The starting design was a nanobody modelled against a lipocalin-like domain-containing protein from Christiangramia, sitting across two of its loops and the neighbouring strands. All structures and binding changes here were computed, with nothing measured in the lab.

Target: MVRKIIYISLIASLMIYCSSDDSEELLITVDIEQGLLGEWHVESDCHRTHIWTFYDDGRFGYTFNNTTNIGSYSLSERNLTTRGFNDIGGGENNYTIMVLTQERLELDDKADFGIDYKLVRTCD

Starting nanobody: QVQLVESGGGLVQAGGSLRLSCAASGRTSSFLLMGWFRQAPGKEREFVAVVAWIGGLTDYAHSVKGRFTISRDNAKNTVYLQMNSLKPEDTAVYYCAVRASGSGGKREIYWGQGTQVTVSS

Co-folded model of the target and the binder:
């Protein structure tokens, strides 16, 4: 099944200037289902193994230090649900995808008492 | 079952600093998140800062980012809020909170009784 959110973005150089103040602004530049796939490093912890992985079979991987836990995820438009272990423990966690580009994934936790995540493809 | 005891509040001049502590006891192996909320008179309680228990990730309200730092001491089951560059607008009762796994897999939130912070101009 193909889900499309189509952004026509020809101004990639201007988007390099975006700051953390853009956390409330919606920025989706890739197909959500395909763009989410693969490994994402927690940006604030790039010098450790701290990785979220979304597999094309619906598995969700959480790797911290030398331990990987496998759960599942689901998507409905920009609504991302993870099930299984992550930074805030096991169970169901609900997020809104606020930013998804080739390099960045930013998630707002829907719970009042949660963590908003800033994730990157590569730790420089 | 879970008890949270805040300390470190008080009266401080604008521009000053305070360090709040929250000592947790009870079922600490079930903790997921620990953090701080605050409530000024006549206002709704608002989020201040949080730390994830497992990975140690932190998050902050926009109004305190750069001035407040949350940290934890796992050995003491204690979380701290270092508050620098305090403003009169930071005057509030500060509440420690924990989100934990409960019986049957339900997530529960436990609250402390609060500690007063007053920032005078």
């Amino acid at each position: 099944m193909v889900r499309k959110i189509i952004y026509i973005s020809l101004i990639a150089s201007l988007m390099i200037y975006c700051s953390s103040d853009d956390s409330e602004e919606l920025l989706i530049t890739v197909d959500i289902e395909q763009g989410l796939l693969g490994e994402w490093h927690v940006e604030s912890d790039c010098h450790r193994t701290h990785i979220w992985t979304f597999y094309d079979d619906g598995r969700f991987g959480y790797t911290f230090n030398n331990t990987t836990n496998i759960g599942s995820y689901s998507l409905s438009e920009r609504n991302l649900t993870t099930r299984g272990f992550n930074d805030i423990g096991g169970g169901e966690n609900n997020y809104t995808i606020m930013v998804l580009t080739q390099e960045r994934l930013e998630l707002d936790d829907k719970a009042d008492f949660g963590i908003d995540y800033k994730l990157v493809r590569t730790c420089d | 079952q879970v008890q949270l005891v805040e300390s470190g509040g008080g009266l401080v001049q604008a521009g000053g600093s305070l360090r709040l502590s929250c000592a947790a006891s009870g079922r600490t192996s079930s903790f997921l998140l620990m953090g701080w909320f605050r409530q000024a008179p006549g206002k709704e309680r608002e989020f201040v800062a949080v730390v994830a228990w497992i990975g140690g990730l932190t998050d902050y309200a926009h109004s305190v980012k750069g001035r407040f730092t949350i940290s934890r001491d796992n050995a003491k089951n204690t979380v701290y809020l270092q508050m620098n560059s305090l403003k009169p607008e930071d005057t509030a009762v500060y509440y420690c909170a924990v989100r934990a796994s409960g019986s049957g897999g339900k997530r529960e939130i436990y609250w402390g009784q609060g500690t007063q912070v007053t920032v005078s101009s």

Numbering is sequential along each chain and follows no antibody scheme. The target's F113 lay among binder L33, F37, V50, A97, R99 and I109. In CDR1, L32 and L33 touched target I88 on the other loop, while CDR2 spread over target F85, D87 and nearby strands. From CDR3, R107 hydrogen bonded to target G90, E92 and N93. Each mutant was built on, and compared with, the best design so far, the incumbent.

The first mutant was V50Y, at a CDR2 valine resting against target F113. Relative to the incumbent, it was predicted to bind worse. The tyrosine reached target I115 as well as F113, but binder D59 lost its hydrogen bond to the target's D116 backbone. The ring was probably too bulky to fit without disturbing its neighbours.

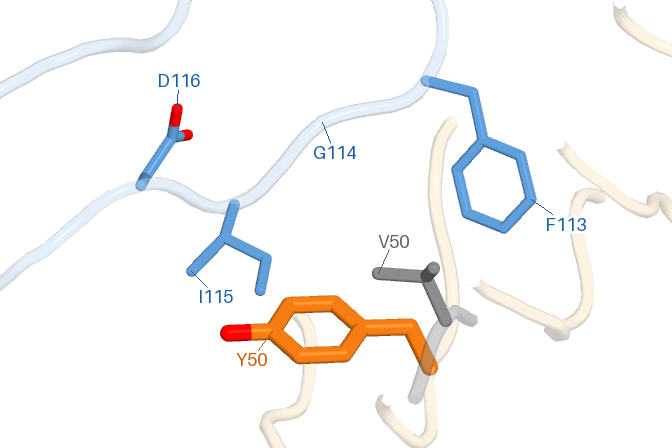
V50Y beside target F113, G114, I115 and D116, with the old side chain gray, the new one orange and target residues blue. Throughout, dashed lines are the polar contacts of just the one model drawn; the discussion ignores those that don't recur across predictions.

G55P replaced a CDR2 glycine whose backbone hydrogen bonded to target R48. Its computed effect on binding was unfavorable. Proline kept that bond and added contact with target F64 and D87, so the contacts don't explain the loss, though its rigid ring may have strained the loop.

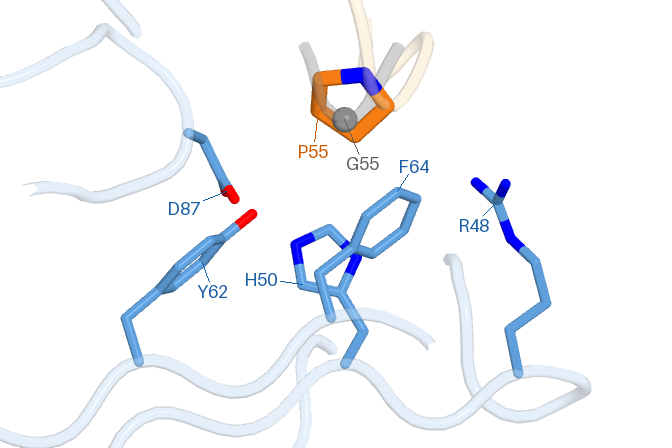
G55P with target R48, F64 and D87.

D59G removed a CDR2 aspartate that bonded to the backbone of target D116 while lying near that residue's negative charge. In the model, this lowered affinity. No reliable bound arrangement emerged. Perhaps the hydrogen bond was worth more than the repulsion cost, or glycine loosened the strand.

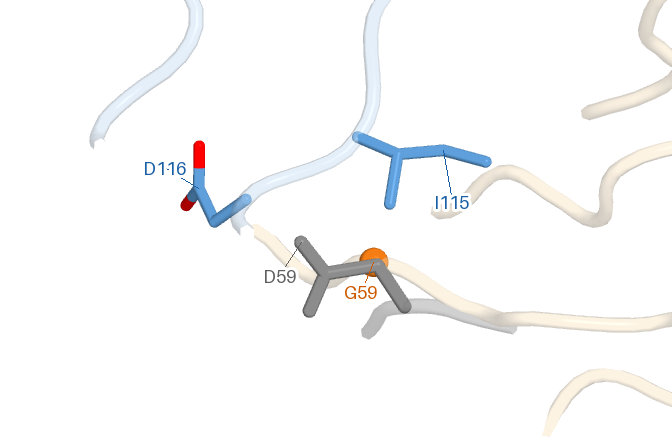
D59G with target I115 and D116.

G35A added a methyl group at a CDR1 glycine that only grazed target F113. Once it was made, the predicted interaction was severely undermined. The binder could not be placed with confidence, and a likely reading is that the absence of a side chain had left room for the target's ring.

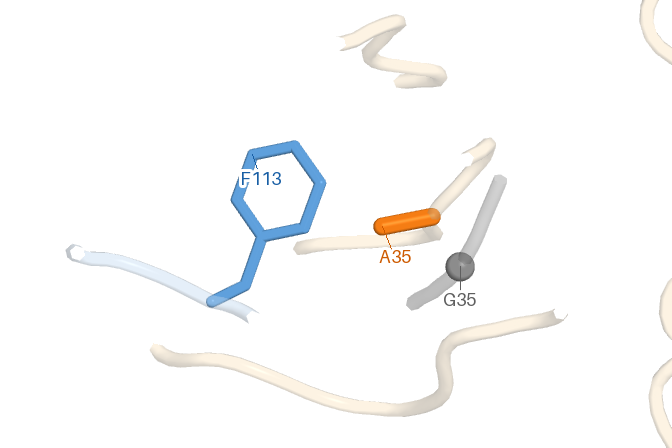
G35A with target F113.

I54P changed the CDR2 isoleucine lying against target F85. With it adopted, the target was expected to be held more weakly. The docking was too uncertain to read contacts from, but proline could have both reduced hydrophobic contact and bent the loop.

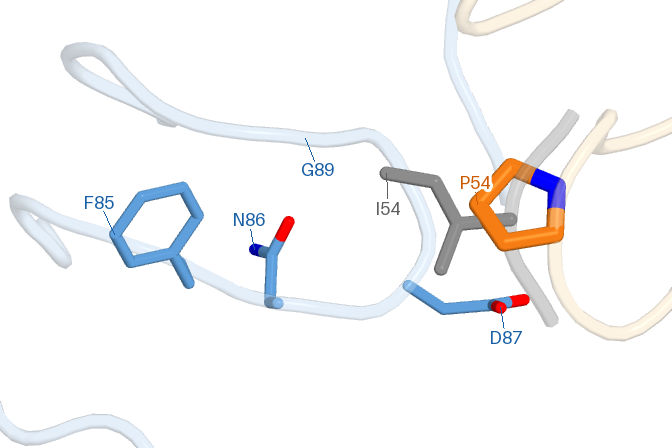
I54P with target F85, N86, D87 and G89.

V98L lengthened a CDR3 residue at the fringe of target F113. It was predicted to bind about as well as the incumbent and was not kept. Leucine still only brushed F113. Binder L32 gained target G89, binder I109 lost F113, and binder K65 was no longer near the like-charged target K118, shifts that may have cancelled out.

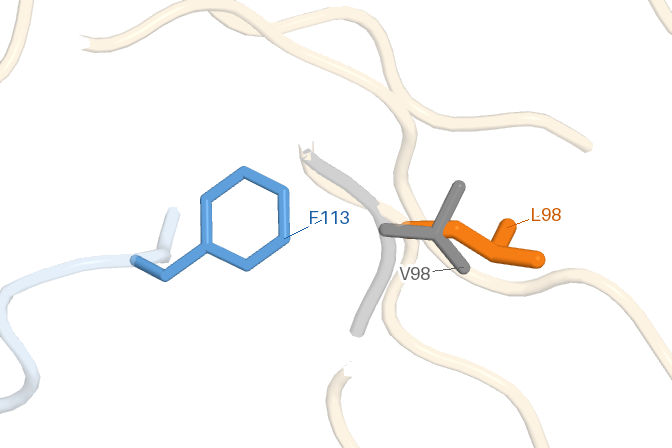
V98L with target F113.

The next mutant combined L33F, G55A and L57P. Binder L33 had touched target I88, F113 and I115, G55 had bonded to target R48, and L57 had covered target V42, H50, D87 and Y117. The computed effect was strongly unfavorable, leaving the starting design as the incumbent. No dependable binding mode was found. Losing such a well-connected leucine to proline is a plausible cause, but the three edits cannot be separated here.

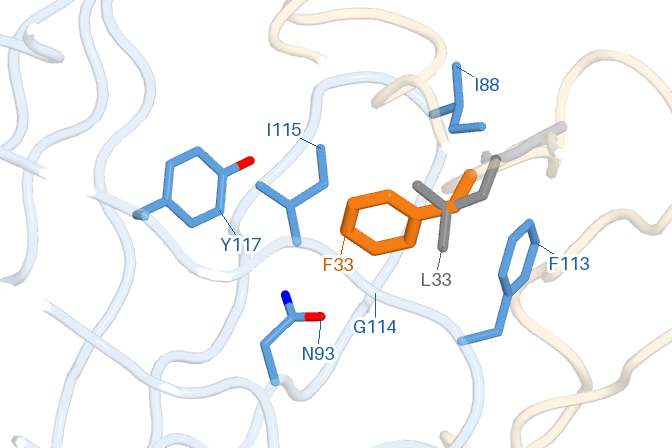
L33F from the triple mutant, with target I88, F113 and I115.

G55Y put an aromatic side chain on the CDR2 glycine that bonded to target R48. This raised the predicted affinity, and the mutant became the incumbent. The R48 bond was absent, but tyrosine lay against target Y62, F64 and F85, and binder L57 picked up target I115. The gain probably came from covering an aromatic patch that glycine could not reach and proline had reached only in part.

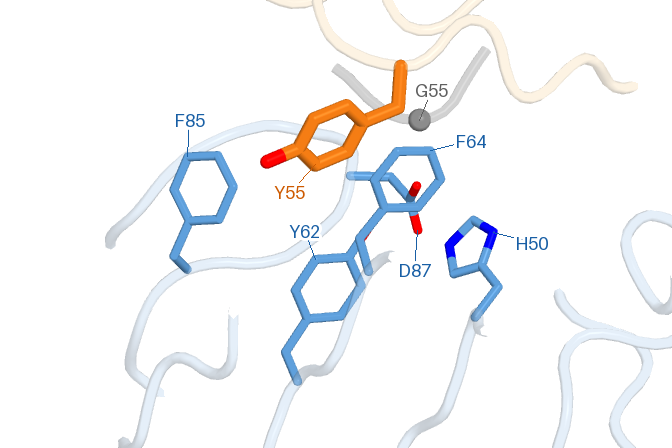
G55Y with target Y62, F64 and F85.

K106R exchanged positive residues at a CDR3 position with no consistent target contact. With it in place, the modelled interaction stayed about as it was, and the edit was set aside. Arginine found no lasting partner either, which fits the neutral result.

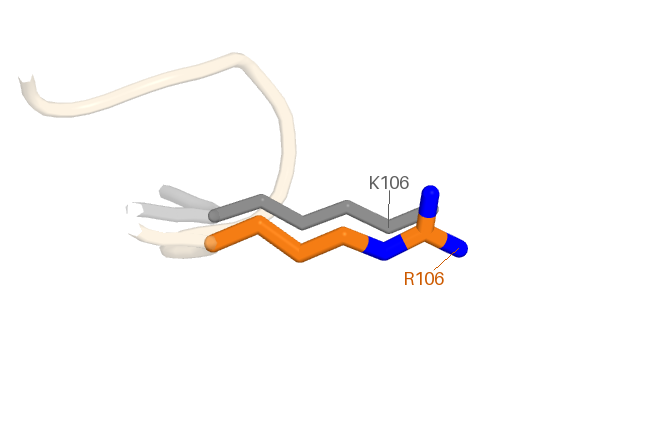
K106R, with no target residue close enough to draw.

G35I placed a branched side chain at the CDR1 glycine skirting target F113. The target was predicted to be held far more weakly. As with alanine, no trustworthy placement resulted, which supported the idea that this spot had no room for a side chain.

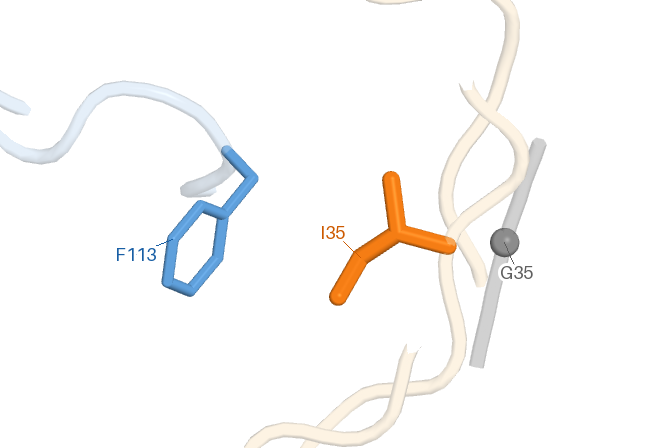
G35I with target F113.

L33F was then tried alone, at the CDR1 leucine spanning target I88, F113 and I115. It was expected to bind worse than the incumbent. Phenylalanine kept F113 and I115 but lost I88, while binder A52 left target D87 and binder R107 lost its bond to target G90. The flat ring seemed less able than leucine to fit between the two target loops.

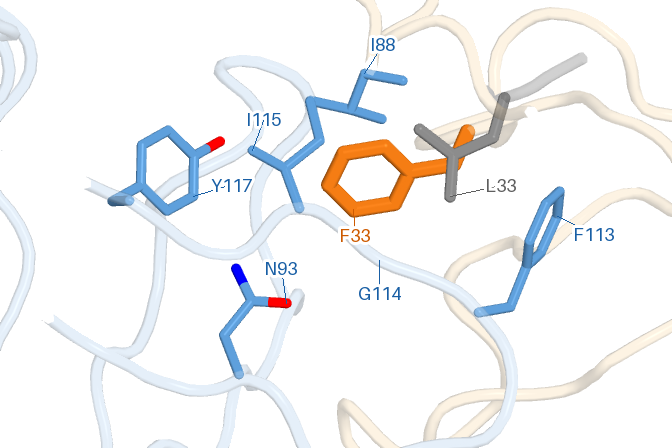
L33F with target I88, N93, F113 and I115.

V50I added one carbon to the CDR2 valine beside target F113. The effect on binding was computed as unfavorable. Isoleucine kept F113 and added target G114, so the contacts offer no clear cause. Together with V50Y, it suggested that valine already filled the available space.

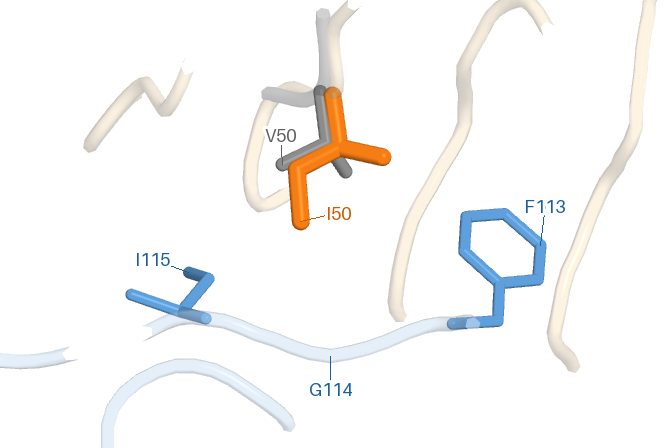
V50I with target F113, G114 and I115.

L33R introduced a charge where the CDR1 leucine met target I88, F113 and I115. It sharply lowered the predicted affinity. Yet arginine retained those contacts, formed a salt bridge with target D109 and bonded to the F113 backbone. In CDR2, I54 and Y55 both lost target F85, and target D87 traded binder A52 for Y55. The new polar contacts probably could not repay burying a charge and unsettling CDR2.

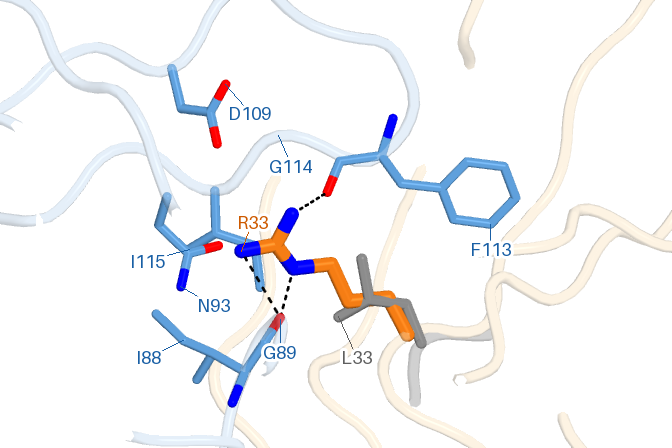
L33R with target I88, D109, F113 and I115.

F31I, Y55G and K106R came together. Binder F31 in CDR1 and K106 had no stable target contacts, whereas Y55 covered target Y62, F64 and F85. Once these were made, the predicted interaction was weakened. Glycine regained the bond to target R48 but gave up the aromatic patch, the other two positions stayed unengaged, and binder R107 lost its bond to target G90. Given the earlier single edits, removing tyrosine was the likeliest cause. The G55Y design remained the incumbent.

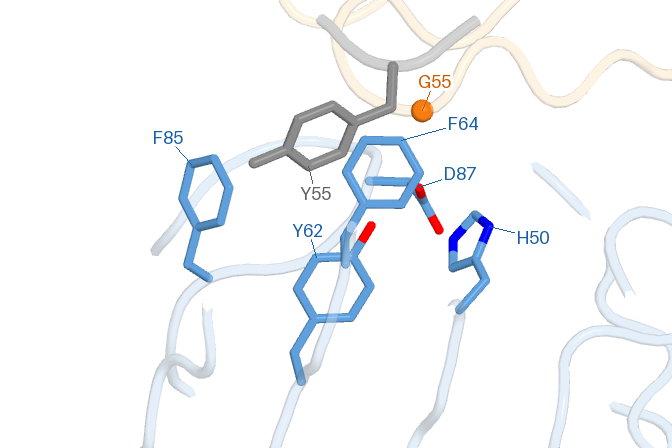
Y55G with target Y62, F64 and F85.

R99K, G102L and K106R all fell in CDR3. Of the old residues, only R99 consistently met the target, lying against F113 and bonding to its backbone. With the trio adopted, the target was expected to be held more tightly, and all three were carried forward. Lysine kept both interactions, L102 and R106 made no regular contact, and binder L32 lost target I88. These contacts don't explain the gain, and no single edit can be credited, although K106R alone had been neutral.

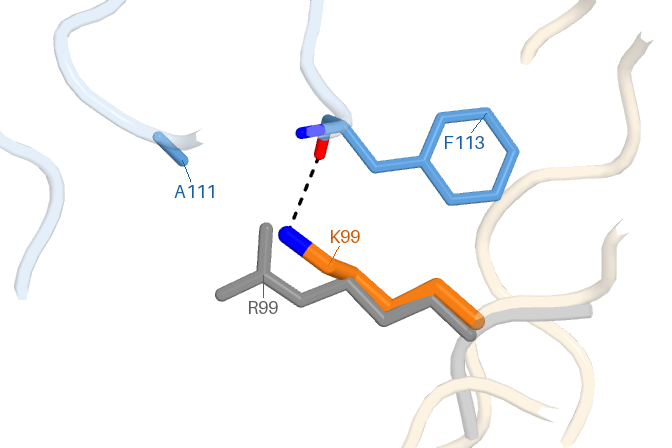
R99K with target A111 and F113.

A100V enlarged a CDR3 alanine that had no persistent contact with the target. Relative to the incumbent, it was predicted to bind better, and it was kept. Valine made no such contact either, but binder L32 regained target I88. The effect may have been indirect, with valine bracing CDR3 or the adjacent CDR1.

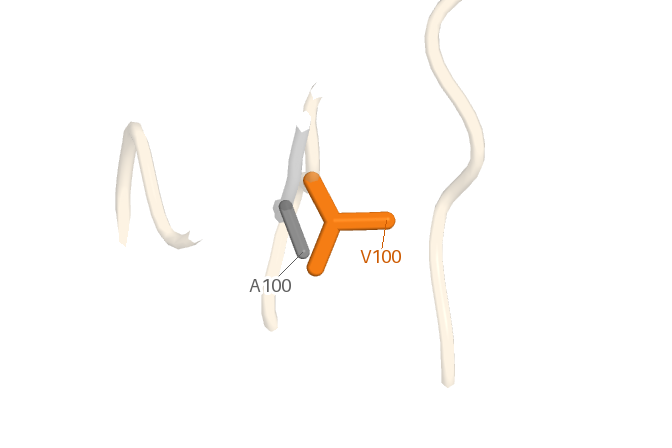
A100V, with no target residue near enough to show.

That mutant was the best overall, carrying G55Y, R99K, A100V, G102L and K106R. It was predicted to bind far better than the start, with a confidently modelled interface in which binder Y55 both covered the aromatic patch and made the backbone bond to target R48.

Final nanobody: QVQLVESGGGLVQAGGSLRLSCAASGRTSSFLLMGWFRQAPGKEREFVAVVAWIYGLTDYAHSVKGRFTISRDNAKNTVYLQMNSLKPEDTAVYYCAVKVSLSGGRREIYWGQGTQVTVSS

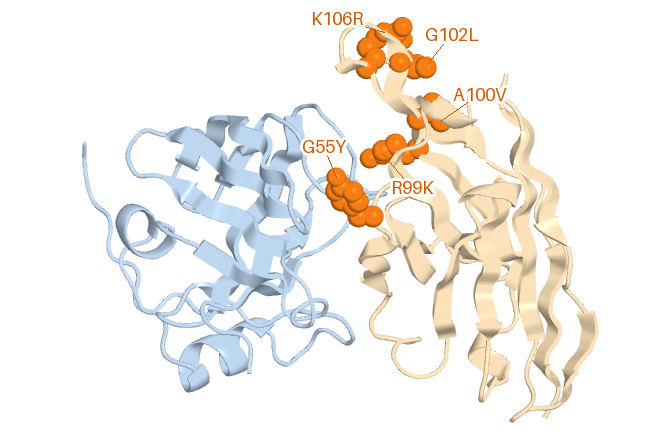
The whole final complex, with the target pale blue, the binder pale orange and side chains that differ from the start as orange spheres.

For this target, the predictions favored a snug, mostly hydrophobic pocket around its F113, built from binder L33, F37, V50, A97 and I109, with lysine or arginine at 99 bonding to the target backbone. They preferred glycine at 35, valine over larger residues at 50, and leucine at 33 to bridge to target I88. In CDR2 they favored tyrosine at 55 against target Y62, F64 and F85, flanked by hydrophobic I54 and L57, with D59 bonding to the target's D116 backbone. Binder R107 supplied further hydrogen bonds, though it was never varied, and CDR3 changes away from direct contact, such as valine at 100, could also help. The predictions argued against crowding the F113 pocket, placing an aromatic ring or a positive charge at 33, stripping the side chain from 59, and introducing proline into the CDR2 loop.